The target is a BspA family leucine-rich repeat surface protein from Prevotellaceae.

Target sequence: CSALTKLDVTNFDTRNVTNIGYMFYCCSALTKLDLTNFDTRNVTDMSGMFVGCSALTMLDVTNFDTRNVTDMKLMFYGCSSLTELDLRSFDTSNVIYMDLMFVNCSSLTELDLTNFDTKNVTGMYGMFINCSSLTELDLTSFDTRNVSKMDEMFRNCSSLTELDLTSFDTRNVTEIDDMFSGCSSLTTLHCNDERIRQAYKMSGR

Starting minibinder sequence: MKERLEELKQSTLAQIVYAFDNPYKTYSEKKRLVRLEDEVDDSIDDVEGGDGVTEDDFDYLVDKLEELANE

Predicted starting complex, target first:
């Protein structure tokens, strides 16, 4: 799909589809994508859906019904030209995997995740790797009690100056290395969890 | 060189995608592929900034990808 500059999916019937993982994988020449006719109500797997869509400057997913989705790992991996991404219509209450969800979304200056319900999430490995233009990120709504993978979560978020992780609980976390590697502007961390505080102290930012 | 690095980037992404669907890839192997994608991106940035990327540099990245793909 890497040579396509346009893709017409208006006649694609998704009503009975449960898995749309990697559907637009590596459509790196595609500058726009009209998904208004997608009916995602029965979808459970959206993993990697837009991996490598590095030429998209906008992506409208506000019509997606995500209430049955359990897997969002890698969903926006490499969407490096997106300057905005509106996920306020997403229902994440059944999501288990968010690993690598926003890797290399390096042109986003903001990302509103305050509507995310993460109570069932177990994987957050590398969720924000190289989100290097984000200046703030509000994660106060995140529930991390079931998270087991938290390593590299903010690696190279080099423009963040402050991060509030007071809602984070690492009781089930088995992987926590390099959470803040490359967060060269992060001078203020609000966090009560001692393992996260140690990761911040040891990061060499 | 830039075109060759872009092709290598696509191959690395393919291995990342494959690894996260493959129950026989360890967590460590998956993480090394993600780190390799960073190295490829760094080399693309070097070329765009006018810095040279040698054939030895390119061959190193290819060899590393082949090693990780065959584990």
């Amino acid at each position: 799909c890497s040579a396509l500059t346009k893709l017409d999916v208006t006649n694609f019937d998704t009503r009975n589809v449960t898995n749309i993982g990697y559907m637009f994988y590596c459509c790196s020449a595609l500058t726009k994508l009209d998904l208004t006719n997608f009916d995602t109500r029965n979808v459970t797997d959206m993993s990697g859906m837009f991996v490598g869509c590095s030429a998209l400057t906008m992506l409208d997913v506000t019509n997606f019904d995500t209430r049955n989705v359990t897997d969002m790992k890698l969903m926006f991996y490499g969407c490096s030209s997106l300057t905005e991404l509106d996920l306020r219509s997403f229902d994440t209450s059944n999501v288990i995997y968010m690993d690598l969800m926003f890797v290399n979304c390096s042109s986003l200056t903001e990302l509103d995740l305050t509507n995310f319900d993460t109570k069932n999430v177990t994987g957050m490995y590398g969720m924000f790797i190289n989100c290097s233009s984000l200046t703030e990120l509000d994660l106060t709504s995140f529930d991390t009690r079931n998270v087991s993978k938290m390593d590299e979560m903010f690696r190279n978020c080099s423009s963040l100056t402050e991060l509030d992780l007071t809602s984070f609980d690492t009781r089930n976390v088995t992987e926590i290395d390099d959470m803040f590697s490359g967060c060269s502007s992060l001078t203020t961390l609000h966090c009560n969890d001692e393992r996260i505080r140690q990761a911040y102290k040891m990061s060499g930012r | 060189m830039k075109e060759r690095l872009e092709e290598l980037k696509q191959s690395t992404l393919a291995q990342i995608v494959y690894a996260f669907d493959n129950p026989y890839k360890t967590y460590s192997e998956k993480k090394r592929l993600v780190r390799l994608e960073d190295e490829v991106d760094d080399s693309i940035d070097d070329v765009e900034g006018g810095d040279g990327v040698t054939e030895d540099d390119f061959d190193y990245l290819v060899d590393k990808l082949e090693e990780l793909a065959n584990e």

All structures and binding effects described here are predicted by computer, not measured in a laboratory.

What happens when the binder has leucine in place of Phe20, glutamate in place of Arg35 and leucine in place of Glu37?

Result: This mutant is predicted to impair binding severely, and no reliable complex emerges. Phe20 had rested against target Lys73, Leu74, Leu100 and Tyr125, and Glu37 had hydrogen-bonded to target Tyr77. Arg35 had formed salt bridges with target Glu152 and Asp178, which would probably repel a glutamate.

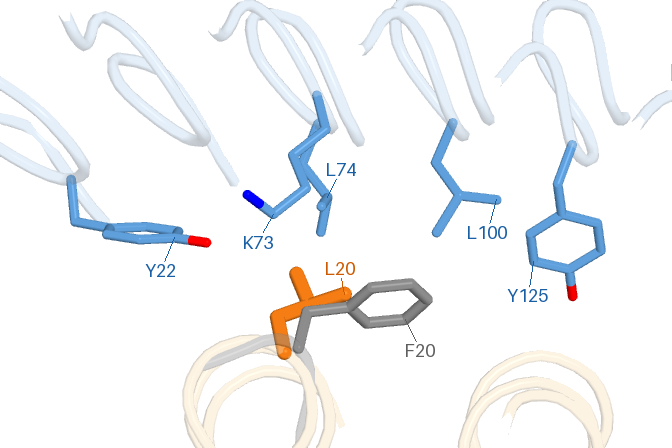
Leucine (orange) in place of Phe20 (gray), overlaid on the earlier pose near target Lys73, Leu74, Leu100 and Tyr125 (blue). The close-ups each come from a single predicted structure, whose polar contacts are dashed; only those that persist from model to model count as bonds in the text.

How does the starting design fare with tyrosine in place of Ala14 and phenylalanine in place of Val34?

Result: The pair is predicted to be very harmful. Tyr14 keeps the backbone hydrogen bond to target Tyr25, while residue 34 leaves target Leu100 for Tyr77, Val103 and Ile129. Binder Lys31 and Arg35 lose salt bridges to target Glu175 and Asp178, respectively, so the added bulk may shift the second helix.

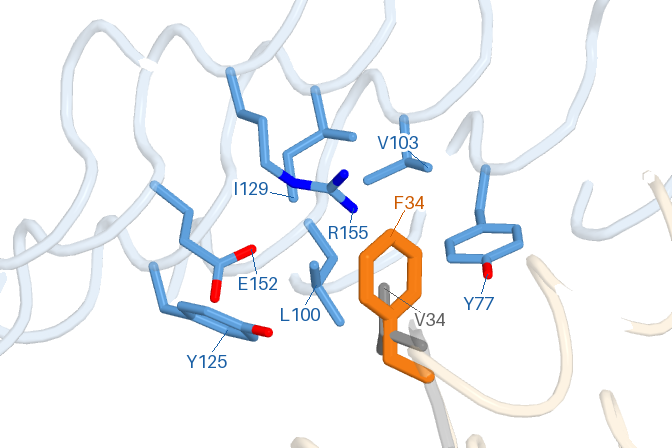
Phenylalanine in place of Val34, near target Tyr77, Leu100, Val103 and Ile129.

What about lysine in place of Ile16, isoleucine in place of Val17 and alanine in place of Phe20?

Result: These first-helix replacements are predicted to impair binding greatly, leaving the binder's placement uncertain. Ile16 was marginal to the interface, and Val17 lay against target Tyr22 and Tyr25. Alanine probably cannot fill the space left by the Phe20 ring.

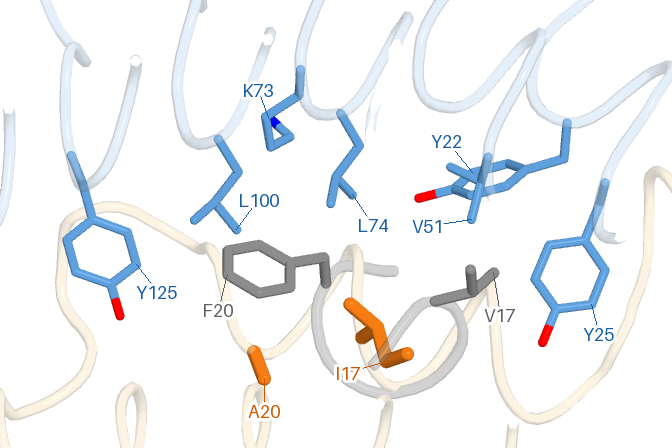
Isoleucine in place of Val17 and alanine in place of Phe20, near target Tyr22, Tyr25 and Leu74.

What follows from methionine in place of Leu13, tryptophan in place of Tyr27 and serine in place of Asp38?

Result: The set is predicted to be harmless but brings no gain, so it is not kept. Met13 still meets target Val51 and Tyr77, and Trp27 preserves the ring packing and hydrogen bond to target Asp151. Ser38 hydrogen-bonds to target Arg155, perhaps offsetting the lost salt bridge there and the lost bond to target Asn130.

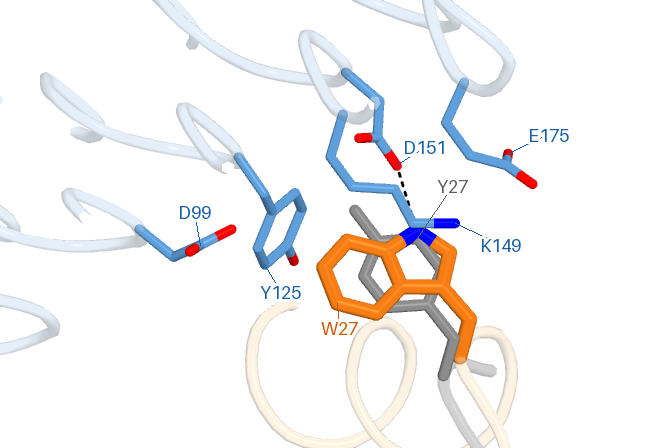
Tryptophan in place of Tyr27, near target Tyr125, Lys149, Asp151 and Glu175.

What is the effect of tryptophan in place of Ile16, tyrosine in place of Val17 and asparagine in place of Arg35?

Result: Binding is predicted to be badly impaired, with no dependable bound arrangement. The larger rings may crowd the first helix against the target, and neutral asparagine cannot supply arginine's salt bridges.

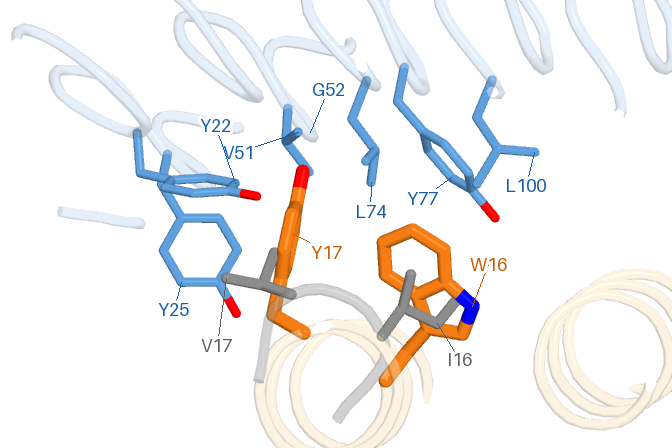
Tryptophan in place of Ile16 and tyrosine in place of Val17, overlaid on the earlier pose near target Tyr22, Tyr25 and Tyr77.

How about tyrosine in place of both Ala14 and Phe20, with leucine in place of Asp21?

Result: Predicted binding is about unchanged, and the starting design remains the best design so far. Tyr20 retains target Lys73, Leu74 and Leu100 but not Tyr125, and residue 14 loses its backbone bond to target Tyr25. Leu21 settles against target Tyr22, which may compensate.

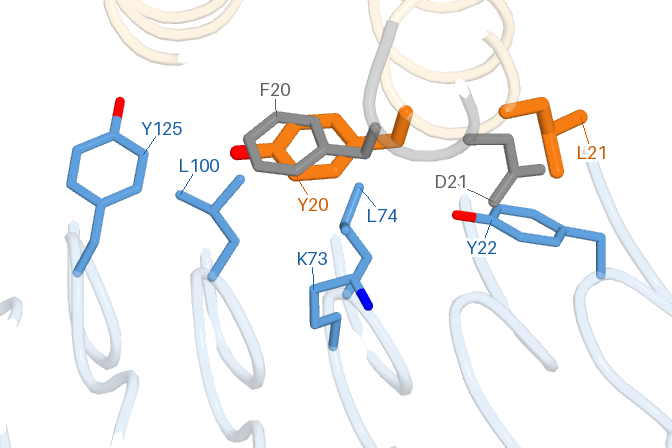
Tyrosine in place of Phe20 and leucine in place of Asp21, near target Tyr22, Lys73, Leu74 and Leu100.

What comes of valine in place of both Phe20 and Glu37, with tyrosine in place of Arg35?

Result: This combination is predicted to be very harmful. The short Val20 no longer reaches target Leu100 or Tyr125, Tyr35 makes no salt bridges, and Val37 touches target Tyr77 without a hydrogen bond. Losing both packing and polar contacts probably explains the drop.

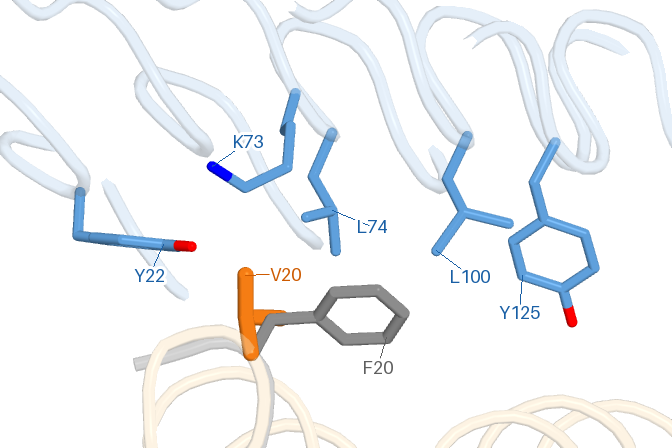
Valine in place of Phe20, near target Lys73, Leu74, Leu100 and Tyr125.

What happens with isoleucine in place of Val34 and lysine in place of Arg35?

Result: Though chemically conservative, the pair is predicted to impair binding severely and gives no trustworthy complex. Isoleucine adds bulk beside target Leu100. Lysine keeps the charge but lacks arginine's broad guanidinium group, which may be needed to span target Glu152 and Asp178.

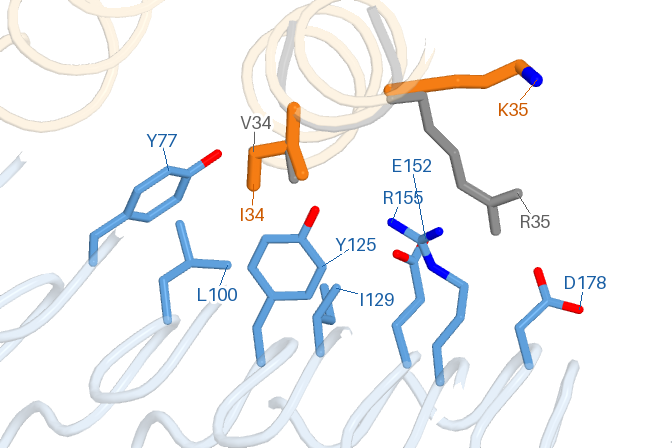
Isoleucine in place of Val34 and lysine in place of Arg35, overlaid on the earlier pose near target Leu100, Glu152 and Asp178.

How does the binder respond to serine in place of Asp21, leucine in place of Arg35 and aspartate in place of Glu37?

Result: The mutant is predicted to be highly harmful, and its position on the target is unresolved. Asp21 only grazed target Tyr22, and residue 37 stays acidic. The likelier culprit is leucine, which offers no charge to the target's acidic patch.

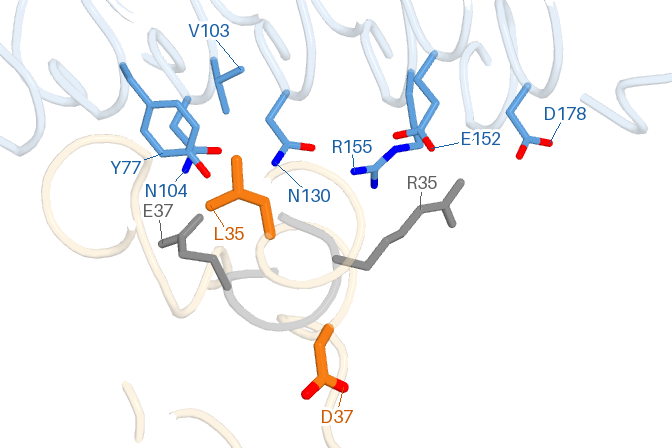
Leucine in place of Arg35 and aspartate in place of Glu37, overlaid on the earlier pose near target Tyr77, Glu152 and Asp178.

What about tryptophan in place of Val17, valine in place of Phe20 and serine in place of Arg35?

Result: A large impairment of binding is predicted, without a credible bound structure. Tryptophan may be too big beside target Tyr22 and Tyr25, valine offers less packing surface than phenylalanine, and serine cannot form salt bridges. Their separate effects are unknown.

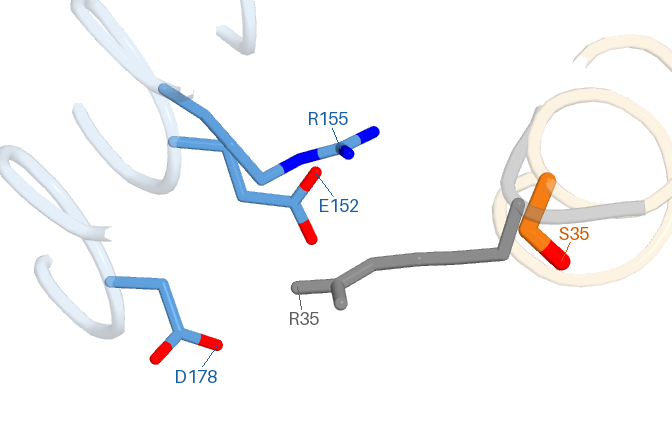
Serine in place of Arg35, overlaid on the earlier pose near target Glu152, Arg155 and Asp178.

What follows from phenylalanine in place of Ile16 and aspartate in place of Lys31?

Result: These replacements are predicted to be very harmful, and the binder finds no definite seat. Lys31, on the second helix, had lain against target Tyr125 and paired with target Asp151 and Glu175. Aspartate would face like charges there, a plausible cause alongside the extra bulk at position 16.

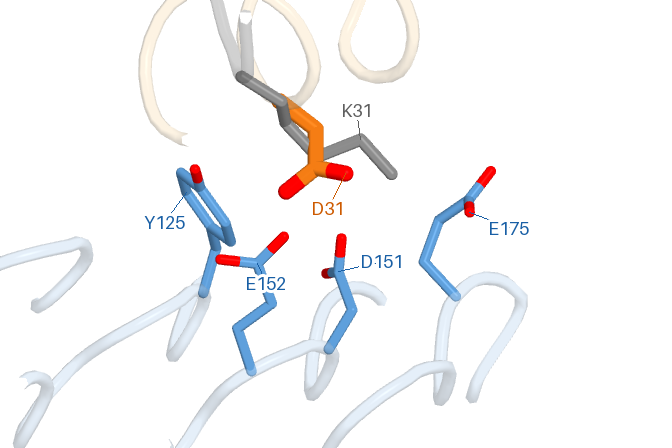
Aspartate in place of Lys31, overlaid on the earlier pose near target Tyr125, Asp151 and Glu175.

What is the effect of proline in place of Ala14 and leucine in place of Lys31?

Result: The mutant is predicted to impair binding greatly, with no convincing complex. Proline may distort the first helix where its backbone bonds to target Tyr25, and leucine removes the positive charge facing target Asp151 and Glu175.

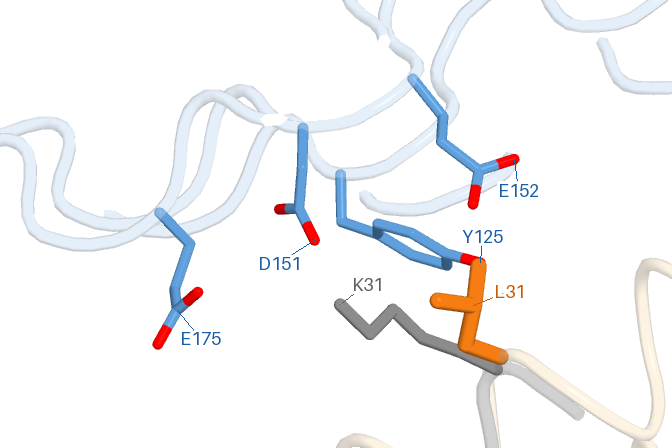
Leucine in place of Lys31, near target Tyr125, Asp151 and Glu175.

How does the starting design fare with asparagine in place of Asp21 and histidine in place of Tyr27?

Result: The pair is predicted to improve binding and gives the best design so far. Asn21 lies against target Tyr22 and hydrogen-bonds to it, where aspartate hardly reached. His27 preserves the packing against target Tyr125, Lys149, Asp151 and Glu175, and the hydrogen bond to Asp151. Binder Lys31 loses its bridge to target Glu175, and Val34 parts from target Leu100. The new bond may outweigh these losses, though neither replacement is tested alone.

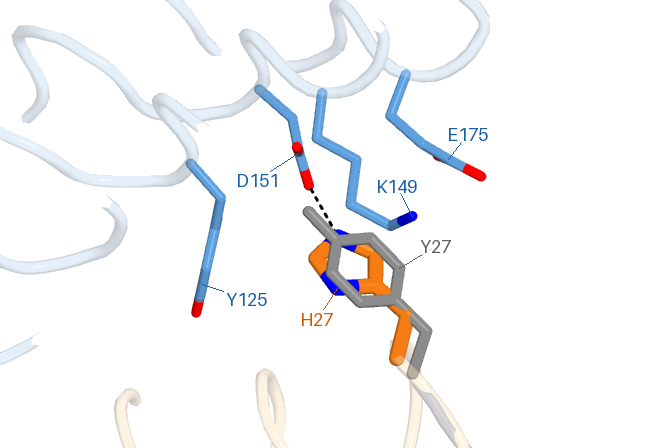
Histidine in place of Tyr27, near target Tyr125, Lys149, Asp151 and Glu175.

With Asn21 and His27 kept, what comes of methionine in place of Phe20, aspartate in place of Glu37 and lysine in place of Ala69?

Result: Together they are predicted to be helpful, and all three are carried forward. Flexible, nonpolar Met20 covers target Lys73, Leu74 and Leu100, though not Tyr125. The shorter Asp37 still hydrogen-bonds to target Tyr77, while Lys69, on the third helix, makes no lasting contact. Binder Ala14 regains its backbone bond to target Tyr25 and Val34 returns to target Leu100, as Leu13 leaves target Tyr25 and Val51. The helices may simply sit better.

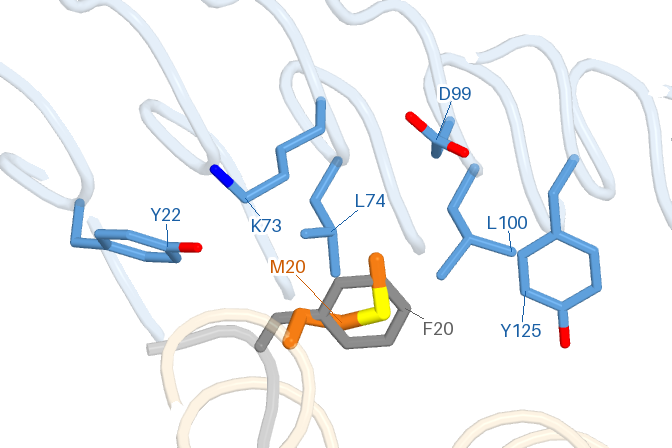
Methionine in place of Phe20, near target Lys73, Leu74, Asp99 and Leu100.

What happens with methionine in place of both Gln10 and Leu13, and isoleucine in place of Val34?

Result: This mutant is predicted to impair binding and is dropped. Met10 touches target Cys26 as glutamine did, residue 13 moves from target Tyr77 to Cys26 and Val51, and Ile34 reaches target Tyr77 and Tyr125 as well as Leu100. These broader contacts do not explain the decline.

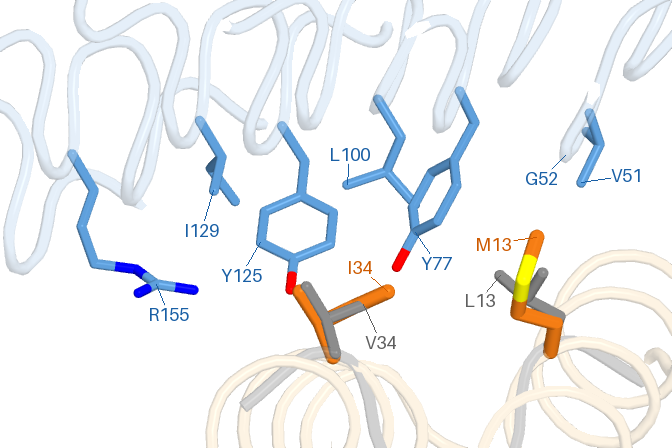
Methionine in place of Leu13 and isoleucine in place of Val34, near target Val51, Tyr77, Leu100 and Tyr125.

How about valine in place of Gln10 and phenylalanine in place of Asp37?

Result: Relative to the best design so far, the pair is predicted to be harmful. Val10 loses touch with target Cys26, and Phe37 leans on target Tyr77 but cannot replace the hydrogen bond. New packing by binder Leu13 and Lys31 apparently fails to compensate.

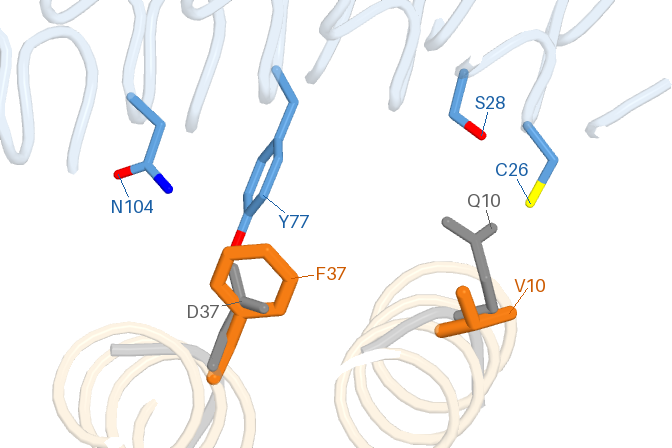
Valine in place of Gln10 and phenylalanine in place of Asp37, near target Cys26, Tyr77 and Asn104.

What follows from valine in place of Glu29, asparagine in place of Asp41 and glutamate in place of Asp56?

Result: Binding is predicted to improve, making this the best design so far. Binder residues 29 and 56 have no persistent target contact before or after, and residue 41 only brushes target Asn104 in either form. The binder becomes less negative, but the contacts do not account for the gain.

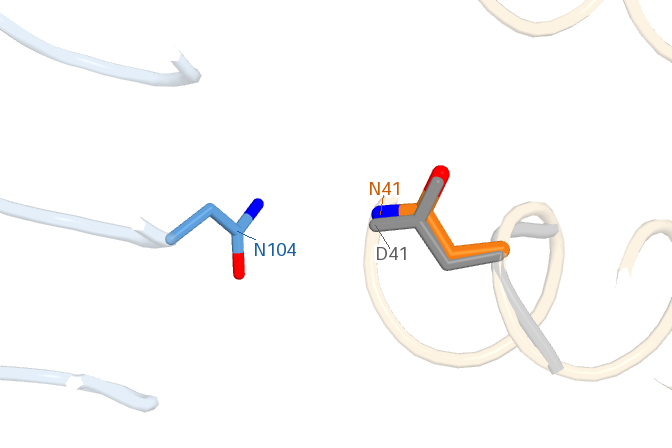
Asparagine in place of Asp41, near target Asn104.

What is the effect of glutamine in place of Met20 and lysine in place of Arg35?

Result: These replacements are predicted to be harmful and are not kept. The more polar Gln20 holds target Leu74 and Leu100 but loses Lys73 and Asp99. Lys35 pairs with target Glu152, giving up the bridge to Asp178 and the packing against Arg155. Either loss could contribute.

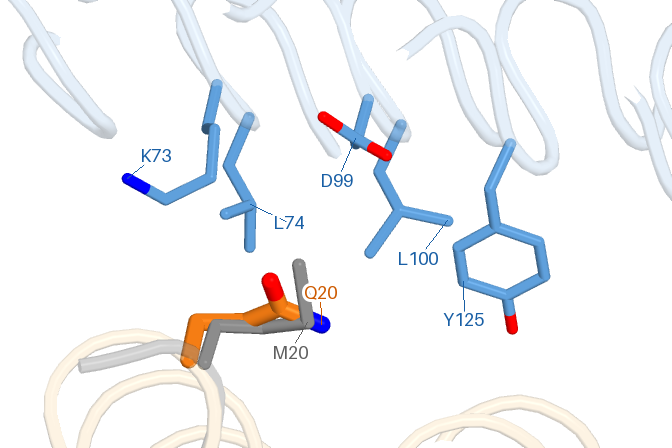
Glutamine in place of Met20, near target Lys73, Leu74, Asp99 and Leu100.

The best design overall carries Met20, Asn21, His27, Val29, Asp37, Asn41, Glu56 and Lys69, which together are predicted to improve binding greatly over the start, with a confidently modelled interface.

Final sequence: MKERLEELKQSTLAQIVYAMNNPYKTHSVKKRLVRLDDEVNDSIDDVEGGDGVTEEDFDYLVDKLEELKNE

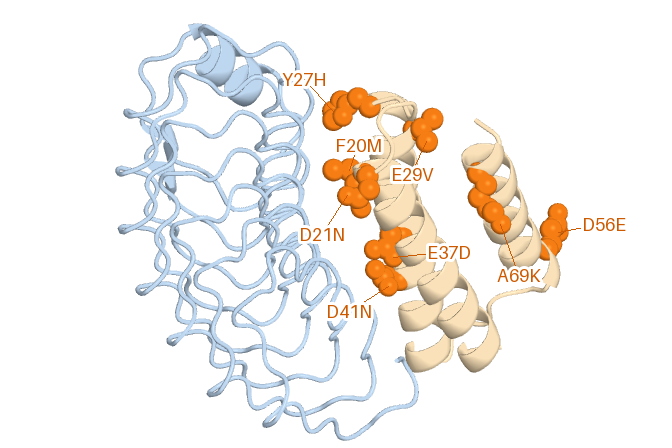
The final complex, with the target pale blue, the binder pale orange and side chains that differ from the start as orange spheres.

The predictions favor a binder that lays two helices across this target's loops. On the first, Gln10, Leu13, Ala14 and Val17 provide modestly sized residues against target Tyr22, Tyr25, Cys26 and Tyr77. Position 20 suits a sizeable, mostly nonpolar side chain such as methionine over target Leu74 and Leu100, and position 21 suits an amide that bonds to target Tyr22.

On the second helix, they favor a hydrogen-bonding ring at 27 and lysine at 31, both facing target Asp151, a compact valine at 34, and arginine at 35 spanning target Glu152 and Asp178. Aspartate at 37 bonds to target Tyr77 and Asn104, and aspartate at 38 to target Asn130 and Arg155, although serine appears tolerable at 38.

The predictions argue against replacing Arg35, even with lysine, removing the positive charge at 31, shrinking residue 20, enlarging 17 or 34, making 37 nonpolar, or putting proline at 14. Because every mutant combines replacements, each of these preferences is an inference.